# Reading a nanobody interface with TusA

The target is the sulfurtransferase TusA from Gammaproteobacteria.

Target sequence: MPDRILDASGLHCPMPLLKTKLELNGMSPGQELEVIATDAGSARDIPAFLKLSSHELMSSSEADGCYHFVIRCGQR

Starting nanobody, numbered sequentially along the chain: QVQLVESGGGLVQAGGSLRLSCAASGRGASDTDTGWFRQAPGKEREFVAAISLPSGRTYYADSVKGRFTISRDNAKNTVYLQMNSLKPEDTAVYYCAASADKNIVPSRPSDADYWGQGTQVTVSS

Computed backbone of the complex, before any changes:
Amino acid sequence: MPDRILDASGLHCPMPLLKTKLELNGMSPGQELEVIATDAGSARDIPAFLKLSSHELMSSSEADGCYHFVIRCGQR
Amino acid sequence: QVQLVESGGGLVQAGGSLRLSCAASGRGASDTDTGWFRQAPGKEREFVAAISLPSGRTYYADSVKGRFTISRDNAKNTVYLQMNSLKPEDTAVYYCAASADKNIVPSRPSDADYWGQGTQVTVSS
């Protein structure tokens, strides 16, 4: 069970990424955030952001137009 | 302001079933993610189940998976918790809760901005 769940279904770029950043900023290191998105741009942008951050992408999957990410909050 | 009212609690023998309802009303009631929490005497409020409005995904605490089912009737702004195979350890006050941000599923008490009054569920052995 993740520590926080962001369901950004139906939101368009840049909103899923911005909301992901906002949630991670309010979380403690080691906590997990689940993100659901349906925007293809966001499916590209969220992993790209994570690569430049201290946060860790624990899993990434796609099915039926839904993109699912599990992110572990890193150090600031 | 969203108001939440729980109903359906009561006394039931172990192995029995109950169906809880959470009716939402007020401005924004059709745009909230709703969850169920419970609090046994002397314990902290714990997550039970939630349903996300944008995707319809459901979430369950491990202790209730396979026994409880959450569902939503959008026409009535009502969320249901069907509780089957009840155990004495399910005894608690059950609270309906909602997040003001429909994109945040209330999986923690701190995620919830609105709370119902609670309904008592008592499971006897």

The effects described here come from structure prediction, so structures and outcomes alike are computed and may not reflect real binding.

## 1. D101Y, I104V and R108T

All three substitutions lie in the nanobody's CDR3. Asp101 forms a salt bridge with target Lys19, Ile104 rests against target Glu23, and Arg108 pairs with target Asp3 and hydrogen-bonds to its backbone.

Predicted target engagement is greatly reduced relative to the starting design, which remains the template, the best design so far. The variant cannot be placed reliably on TusA. Losing complementary charges is a plausible cause, but the three effects cannot be separated.

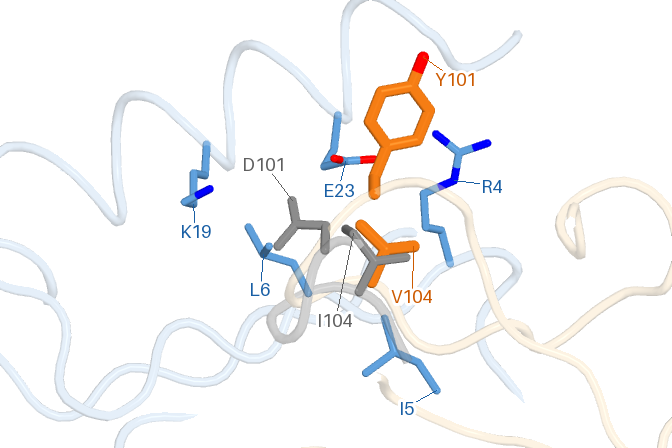
I104V and D101Y near target Arg4, Ile5, Leu6, Lys19 and Glu23, with old side chains in gray, new ones in orange and target residues in blue. Here and below, any dashes link polar atoms that lie close in one sampled model; the text goes by what most predictions agree on, which may be fewer bonds.

## 2. D33S

Asp33, in CDR1, has no persistent contact with TusA.

The D33S variant is a keeper: it is predicted to bind better and becomes the template. Ser33 also stays off the target, and the backbone of binder Ser55 loses its hydrogen bond to target Asp7. The contacts do not explain the gain.

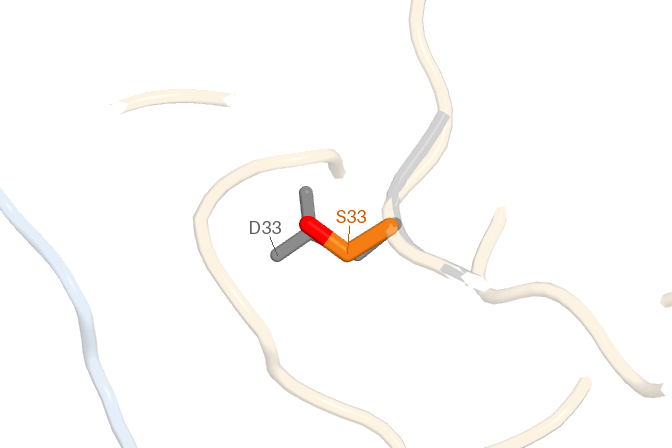
D33S, with no target residue close enough to draw.

## 3. S110E

This substitution adds a negative charge in CDR3, where Ser110 makes no lasting target contact.

S110E seems to leave predicted affinity intact, and the template is unchanged. Glu110 finds no partner on TusA, which probably explains the indifference.

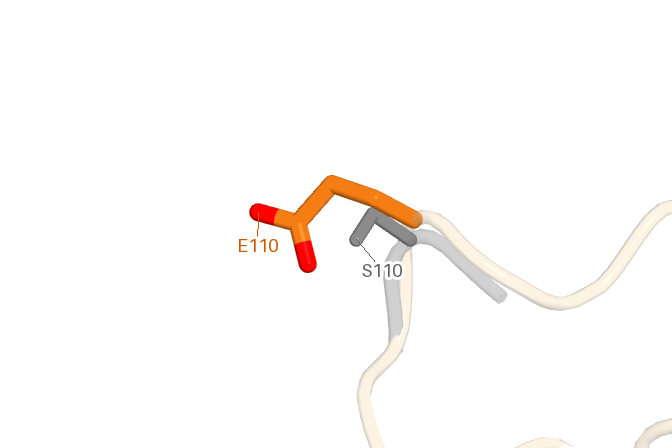
S110E, with no target residue within drawing range.

## 4. T32L

Thr32, another CDR1 residue outside the interface, becomes a hydrophobic leucine.

Modelled engagement is comparable to that of the template, which stays. Leu32 does not engage TusA either. The backbone hydrogen bond from binder Ser55 to target Asp7 returns without evident benefit.

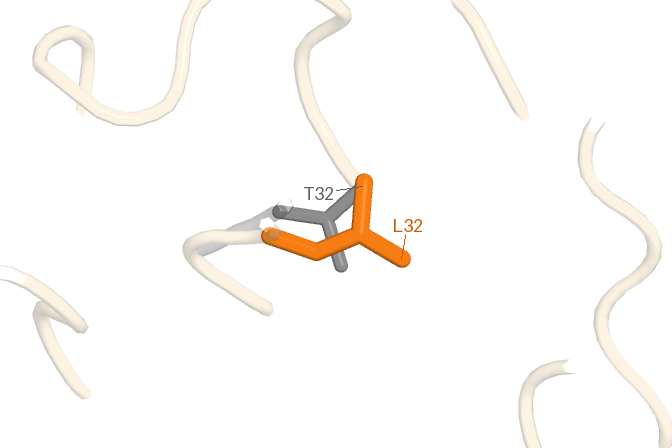
T32L, with no target residue near enough to show.

## 5. D101S and D111E

These CDR3 aspartates both form salt bridges, Asp101 with target Lys19 and Asp111 with target Arg4.

The variant is dropped, as it is predicted to bind worse. Ser101 loses contact, while Glu111 touches Arg4 without forming a bridge. Keeping a charge thus need not keep its geometry, though either substitution could account for the decline.

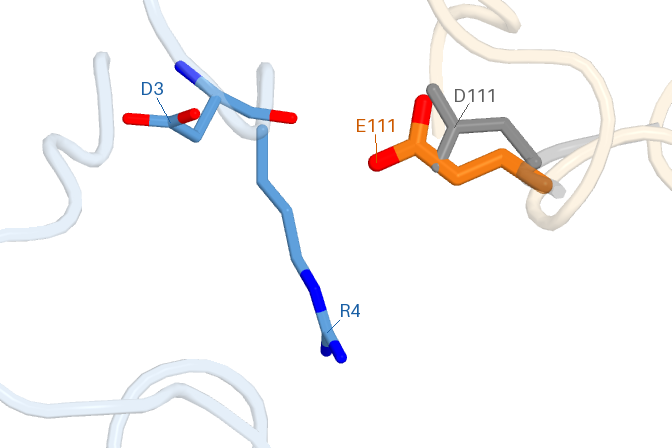
D111E beside target Asp3 and Arg4.

## 6. I104H

Ile104 lays a branched, nonpolar side chain against Glu23 on the target's helix.

I104H appears to diminish predicted affinity and is not kept. His104 retains the contact and adds a hydrogen bond to Glu23. Elsewhere, binder Ser55 regains its backbone bond, but binder Asp111 loses its bridge to target Arg4. Isoleucine's shape may matter more here than a polar partner for the glutamate.

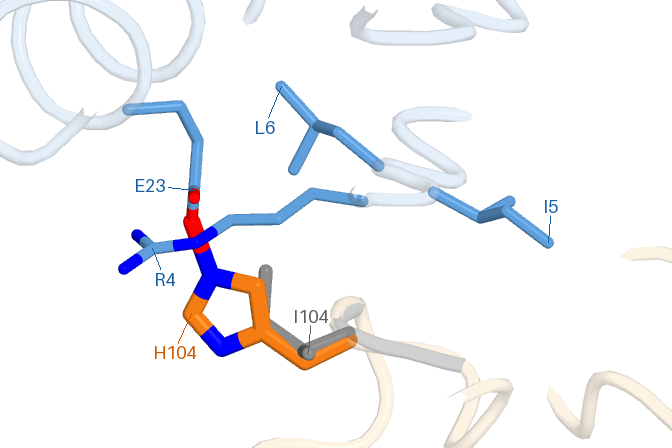
I104H among target Arg4, Ile5, Leu6 and Glu23.

## 7. S55K, N103M and I104T

Ser55 in CDR2 hydrogen-bonds to target Asp7. In CDR3, Asn103 bonds to the backbone of that aspartate and touches target Lys19, while Ile104 meets target Glu23.

Predicted engagement falls far below that of the template, which stands. No dependable binding arrangement emerges. Altering both loops around Asp7 may be too disruptive, but no single substitution can be blamed.

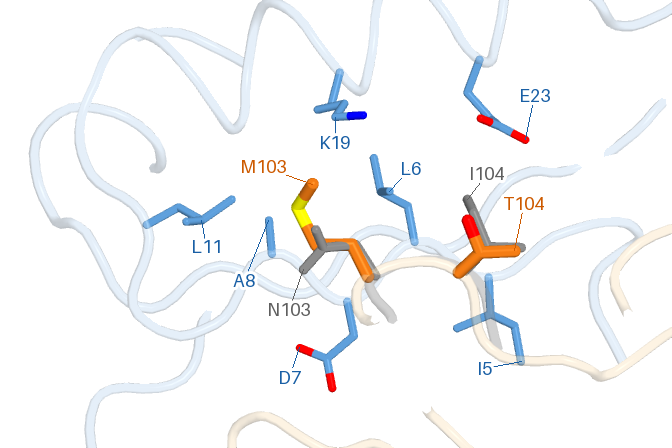
N103M and I104T near target Ile5, Leu6, Asp7, Lys19 and Glu23.

## 8. G28T, T32L and S107R

Gly28 and Thr32 in CDR1 lie off the interface. Ser107 in CDR3 only grazes target Met1, Pro2, Asp3 and Ile5.

The prediction is no gain and no loss, so the template stays. Thr28 and Leu32 remain uninvolved, while Arg107 lies against Met1 and Ile5 and hydrogen-bonds to the Pro2 backbone. Binder Ser55 recovers its backbone bond, but framework Phe47 loses contact with Met1, so gains and losses may cancel.

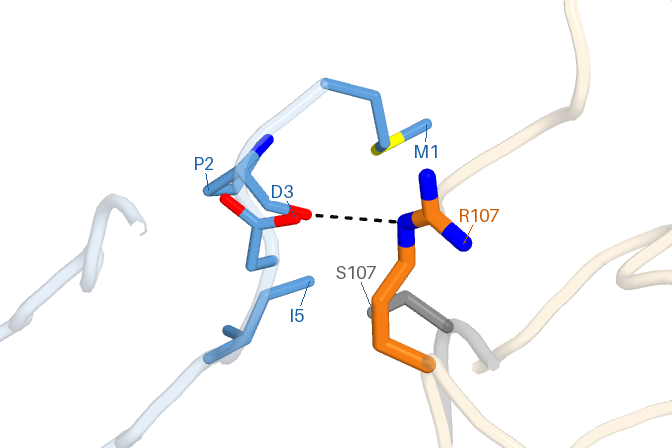
S107R beside target Met1, Pro2, Asp3 and Ile5.

## 9. T32L, S107R and S110E

Here familiar substitutions are recombined. Binder Thr32 and Ser110 have no regular target partners, and Ser107 skims the target's N-terminus.

The combination seems to enhance predicted affinity and becomes the template. Arg107 makes the same contacts as in variant 8, while Leu32 and Glu110 make none. Binder Ser55 regains its backbone bond, and Tyr59 settles against target Glu34. Binder Arg108 shifts its packing from target Asp3 to Arg4, which loses its bridge to binder Asp111.

Arginine's reach plausibly helps, yet variant 8 also has it, and T32L and S110E are each neutral alone. The credit belongs to the combination.

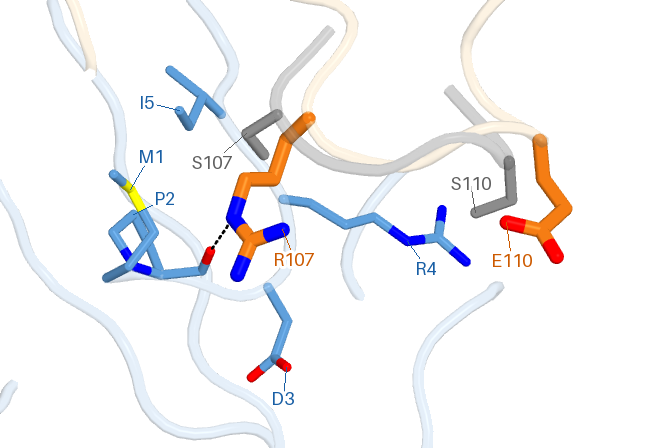
S107R and S110E, shown with target Met1, Pro2, Asp3, Arg4 and Ile5.

## 10. S52R, P54M and Y59N

In CDR2, Ser52 and Pro54 sit against target Asp7, with Ser52 donating a hydrogen bond. Tyr59 covers target Ile5 and Glu34 and hydrogen-bonds to the latter.

Modelled engagement is sharply reduced, and the template is retained. The prediction yields no trustworthy complex. Larger residues may crowd Asp7 while asparagine falls short of Glu34, though neither idea is tested separately.

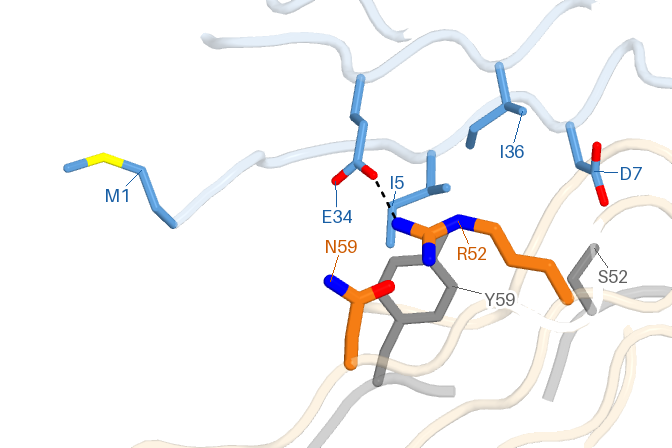
Y59N and S52R near target Met1, Ile5, Asp7, Glu34 and Ile36.

## 11. S55G, Y59R and D101N

Binder Ser55 bonds to target Asp7 through both backbone and hydroxyl. Tyr59 contacts target Ile5 and Glu34, and Asp101 pairs with target Lys19.

This variant is discarded, with much worse predicted binding. Gly55 keeps only the backbone bond, and neutral Asn101 leaves Lys19. Arg59 still touches Ile5 and forms a salt bridge with Glu34, and binder Asp111 pairs with target Arg4 again. These added bridges apparently cannot offset the combined losses.

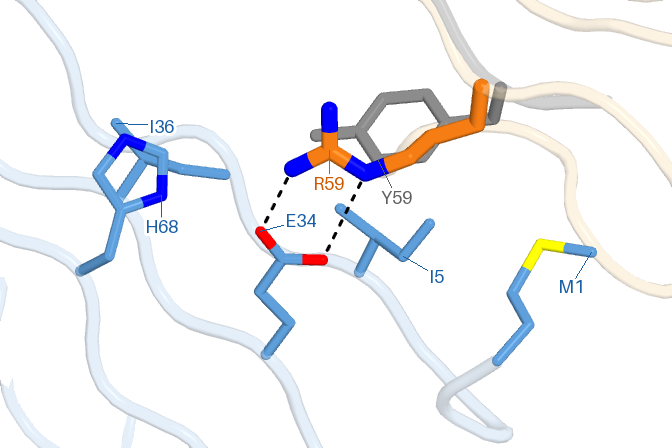
Y59R among target Met1, Ile5, Glu34, Ile36 and His68.

## 12. I104P

Ile104 contacts target Glu23 and sits between binder Asn103 and Val105, whose backbones pair with a target strand.

I104P appears to cut predicted affinity severely and is set aside. Pro104 only brushes target Ile5 and Glu23. Asn103 gains contact with target Leu6 but loses its backbone pairing with Asp7 and its contact with Lys19. The bridge from binder Asp101 to Lys19 also disappears. Proline's constrained ring probably distorts this stretch of CDR3.

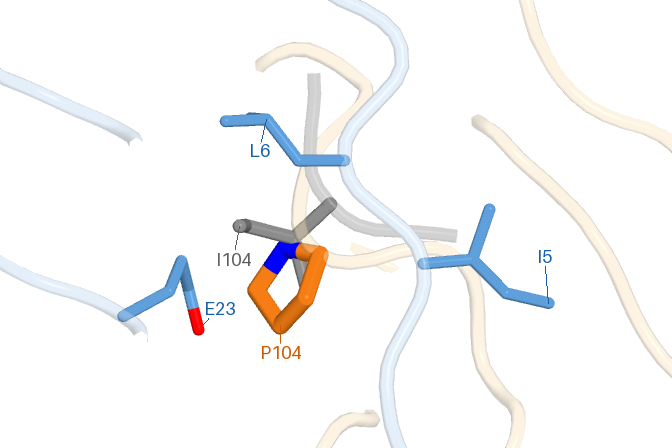
I104P beside target Ile5, Leu6 and Glu23.

## 13. S55Y

Binder Ser55 offers its backbone and a short hydroxyl-bearing side chain to target Asp7.

Predicted engagement is far below the template's, so serine stays. Tyr55 gives up the bonds to Asp7 and leans on target Ser9 and Thr38. Binder Tyr59 also loses hold of target Glu34, although the Asp111 bridge to target Arg4 returns. Tyrosine has a hydroxyl too, but probably carries it too far out to replace serine's.

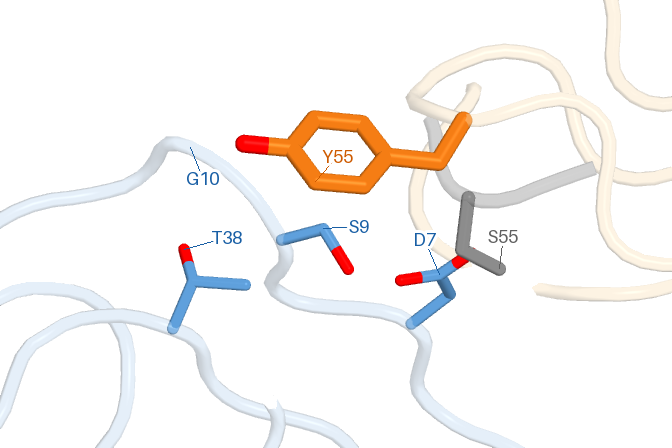
S55Y near target Asp7, Ser9, Gly10 and Thr38.

## 14. S52G, P54A and R107P

Binder Ser52 and Pro54 flank target Asp7. Arg107 lies along target Met1 and Ile5 and bonds to the Pro2 backbone.

The variant is dropped, being expected to bind much worse. Gly52 scarcely reaches Asp7, though Ala54 bonds to it through the backbone and touches target Ser9. Pro107 contacts target Arg4 and Ile5 but abandons Met1 and Pro2. Lost side-chain hydrogen bonds or altered loop flexibility could be responsible.

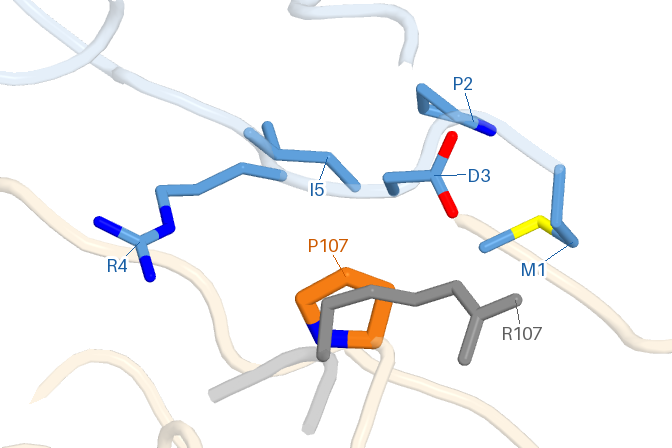
R107P beside target Met1, Pro2, Asp3, Arg4 and Ile5.

## 15. R107W

This time only binder Arg107 changes, at its position against target Met1, Pro2 and Ile5.

R107W seems to diminish predicted affinity greatly, and arginine is retained. Trp107 keeps the Pro2 hydrogen bond and spreads across Met1, Pro2, Asp3 and Ile5. However, binder Ser52 and Ser55 loosen around target Asp7, binder Arg57 leaves target Ile36, and binder Asp101 comes near the like charge of target Glu23. The rigid ring may fit locally by shifting the whole nanobody.

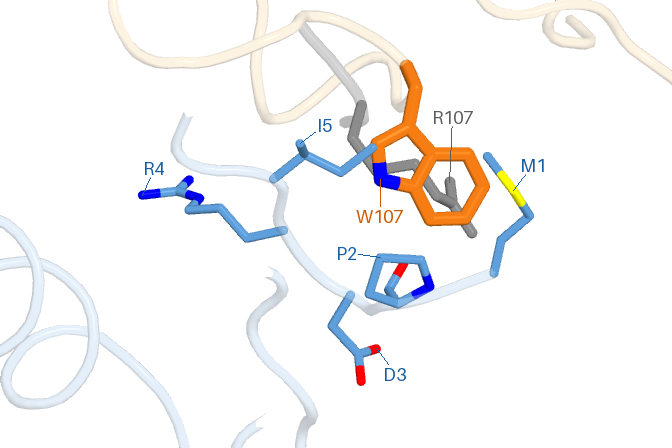
R107W beside target Met1, Pro2, Asp3, Arg4 and Ile5.

## 16. L53A and N103S

Leu53 in CDR2 has no stable target contact. Asn103 in CDR3 bonds to the backbone of target Asp7 through both main chain and side chain, and touches target Lys19.

Modelled engagement improves, and this variant becomes the template. Ala53 stays off the target, and Ser103 keeps only the backbone pairing. Binder Pro54 now reaches target Ser9, and Arg107 adds contacts with target Asp3 and Arg4. Smaller side chains may let the loops settle closer, although neither substitution is tested alone.

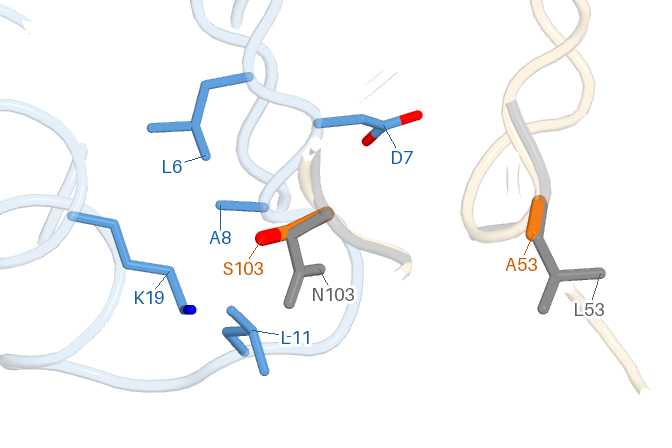
N103S and L53A, shown with target Leu6, Asp7, Ala8, Leu11 and Lys19.

## 17. S52R and S55A

Both of these CDR2 serines hydrogen-bond to target Asp7.

The variant is predicted to bind far worse and is rejected. Arg52 forms a salt bridge with Asp7 and bonds to the target backbone at Asp7 and Ser9, while Ala55 loses contact. Binder Arg57 and Tyr59 also turn to Asp7, but Pro54 loses its packing and Tyr59 its bond to target Glu34. Charge complementarity seems a poor replacement for the compact serine arrangement.

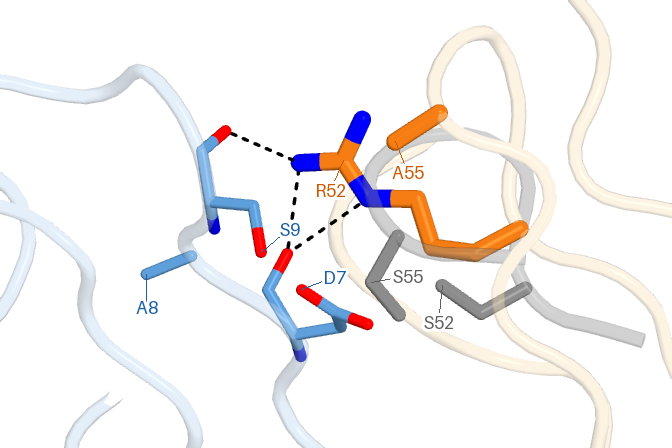
S52R and S55A near target Asp7, Ala8 and Ser9.

## The best design

Variant 16 is the best overall, carrying T32L, D33S, L53A, N103S, S107R and S110E. Its interface is modelled with confidence, and its predicted binding is far better than the starting design's.

Final sequence: QVQLVESGGGLVQAGGSLRLSCAASGRGASDLSTGWFRQAPGKEREFVAAISAPSGRTYYADSVKGRFTISRDNAKNTVYLQMNSLKPEDTAVYYCAASADKSIVPRRPEDADYWGQGTQVTVSS

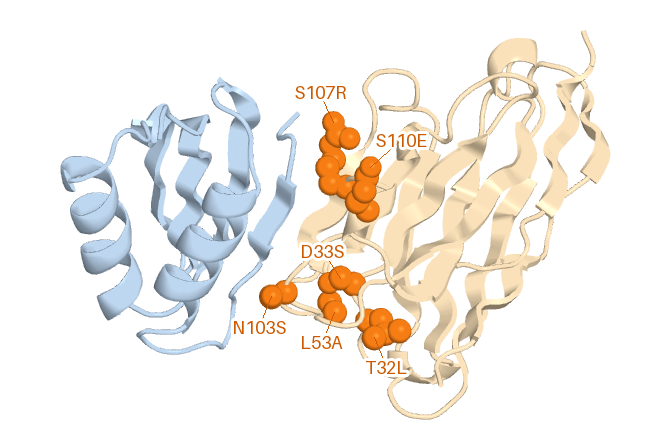
The whole final complex, with the target in pale blue, the binder in pale orange and side chains that differ from the start as orange spheres.

## What TusA wants from a binder

The predictions favor small hydrogen-bond donors around target Asp7, supplied by binder Ser52 and Ser55 with Pro54 alongside. They also favor backbone pairing from binder Ser103 and Val105 to target Asp7 and Ile5, with isoleucine at binder position 104 against target Glu23.

Around this core, the preferred designs keep Tyr59 against target Ile5 and Glu34, and an acidic Asp101 facing target Lys19, although neither is varied alone. A long, flexible Arg107 suits the target's N-terminus in combination with Leu32 and Glu110. By contrast, the bridge from binder Asp111 to target Arg4 appears dispensable.

The predictions disfavor tyrosine at binder position 55, histidine or proline at 104, and tryptophan at 107. Every variant that replaces Ser52 or Ser55 fares far worse. An added salt bridge or a larger contact patch is therefore best judged by what it does to the rest of the modelled interface.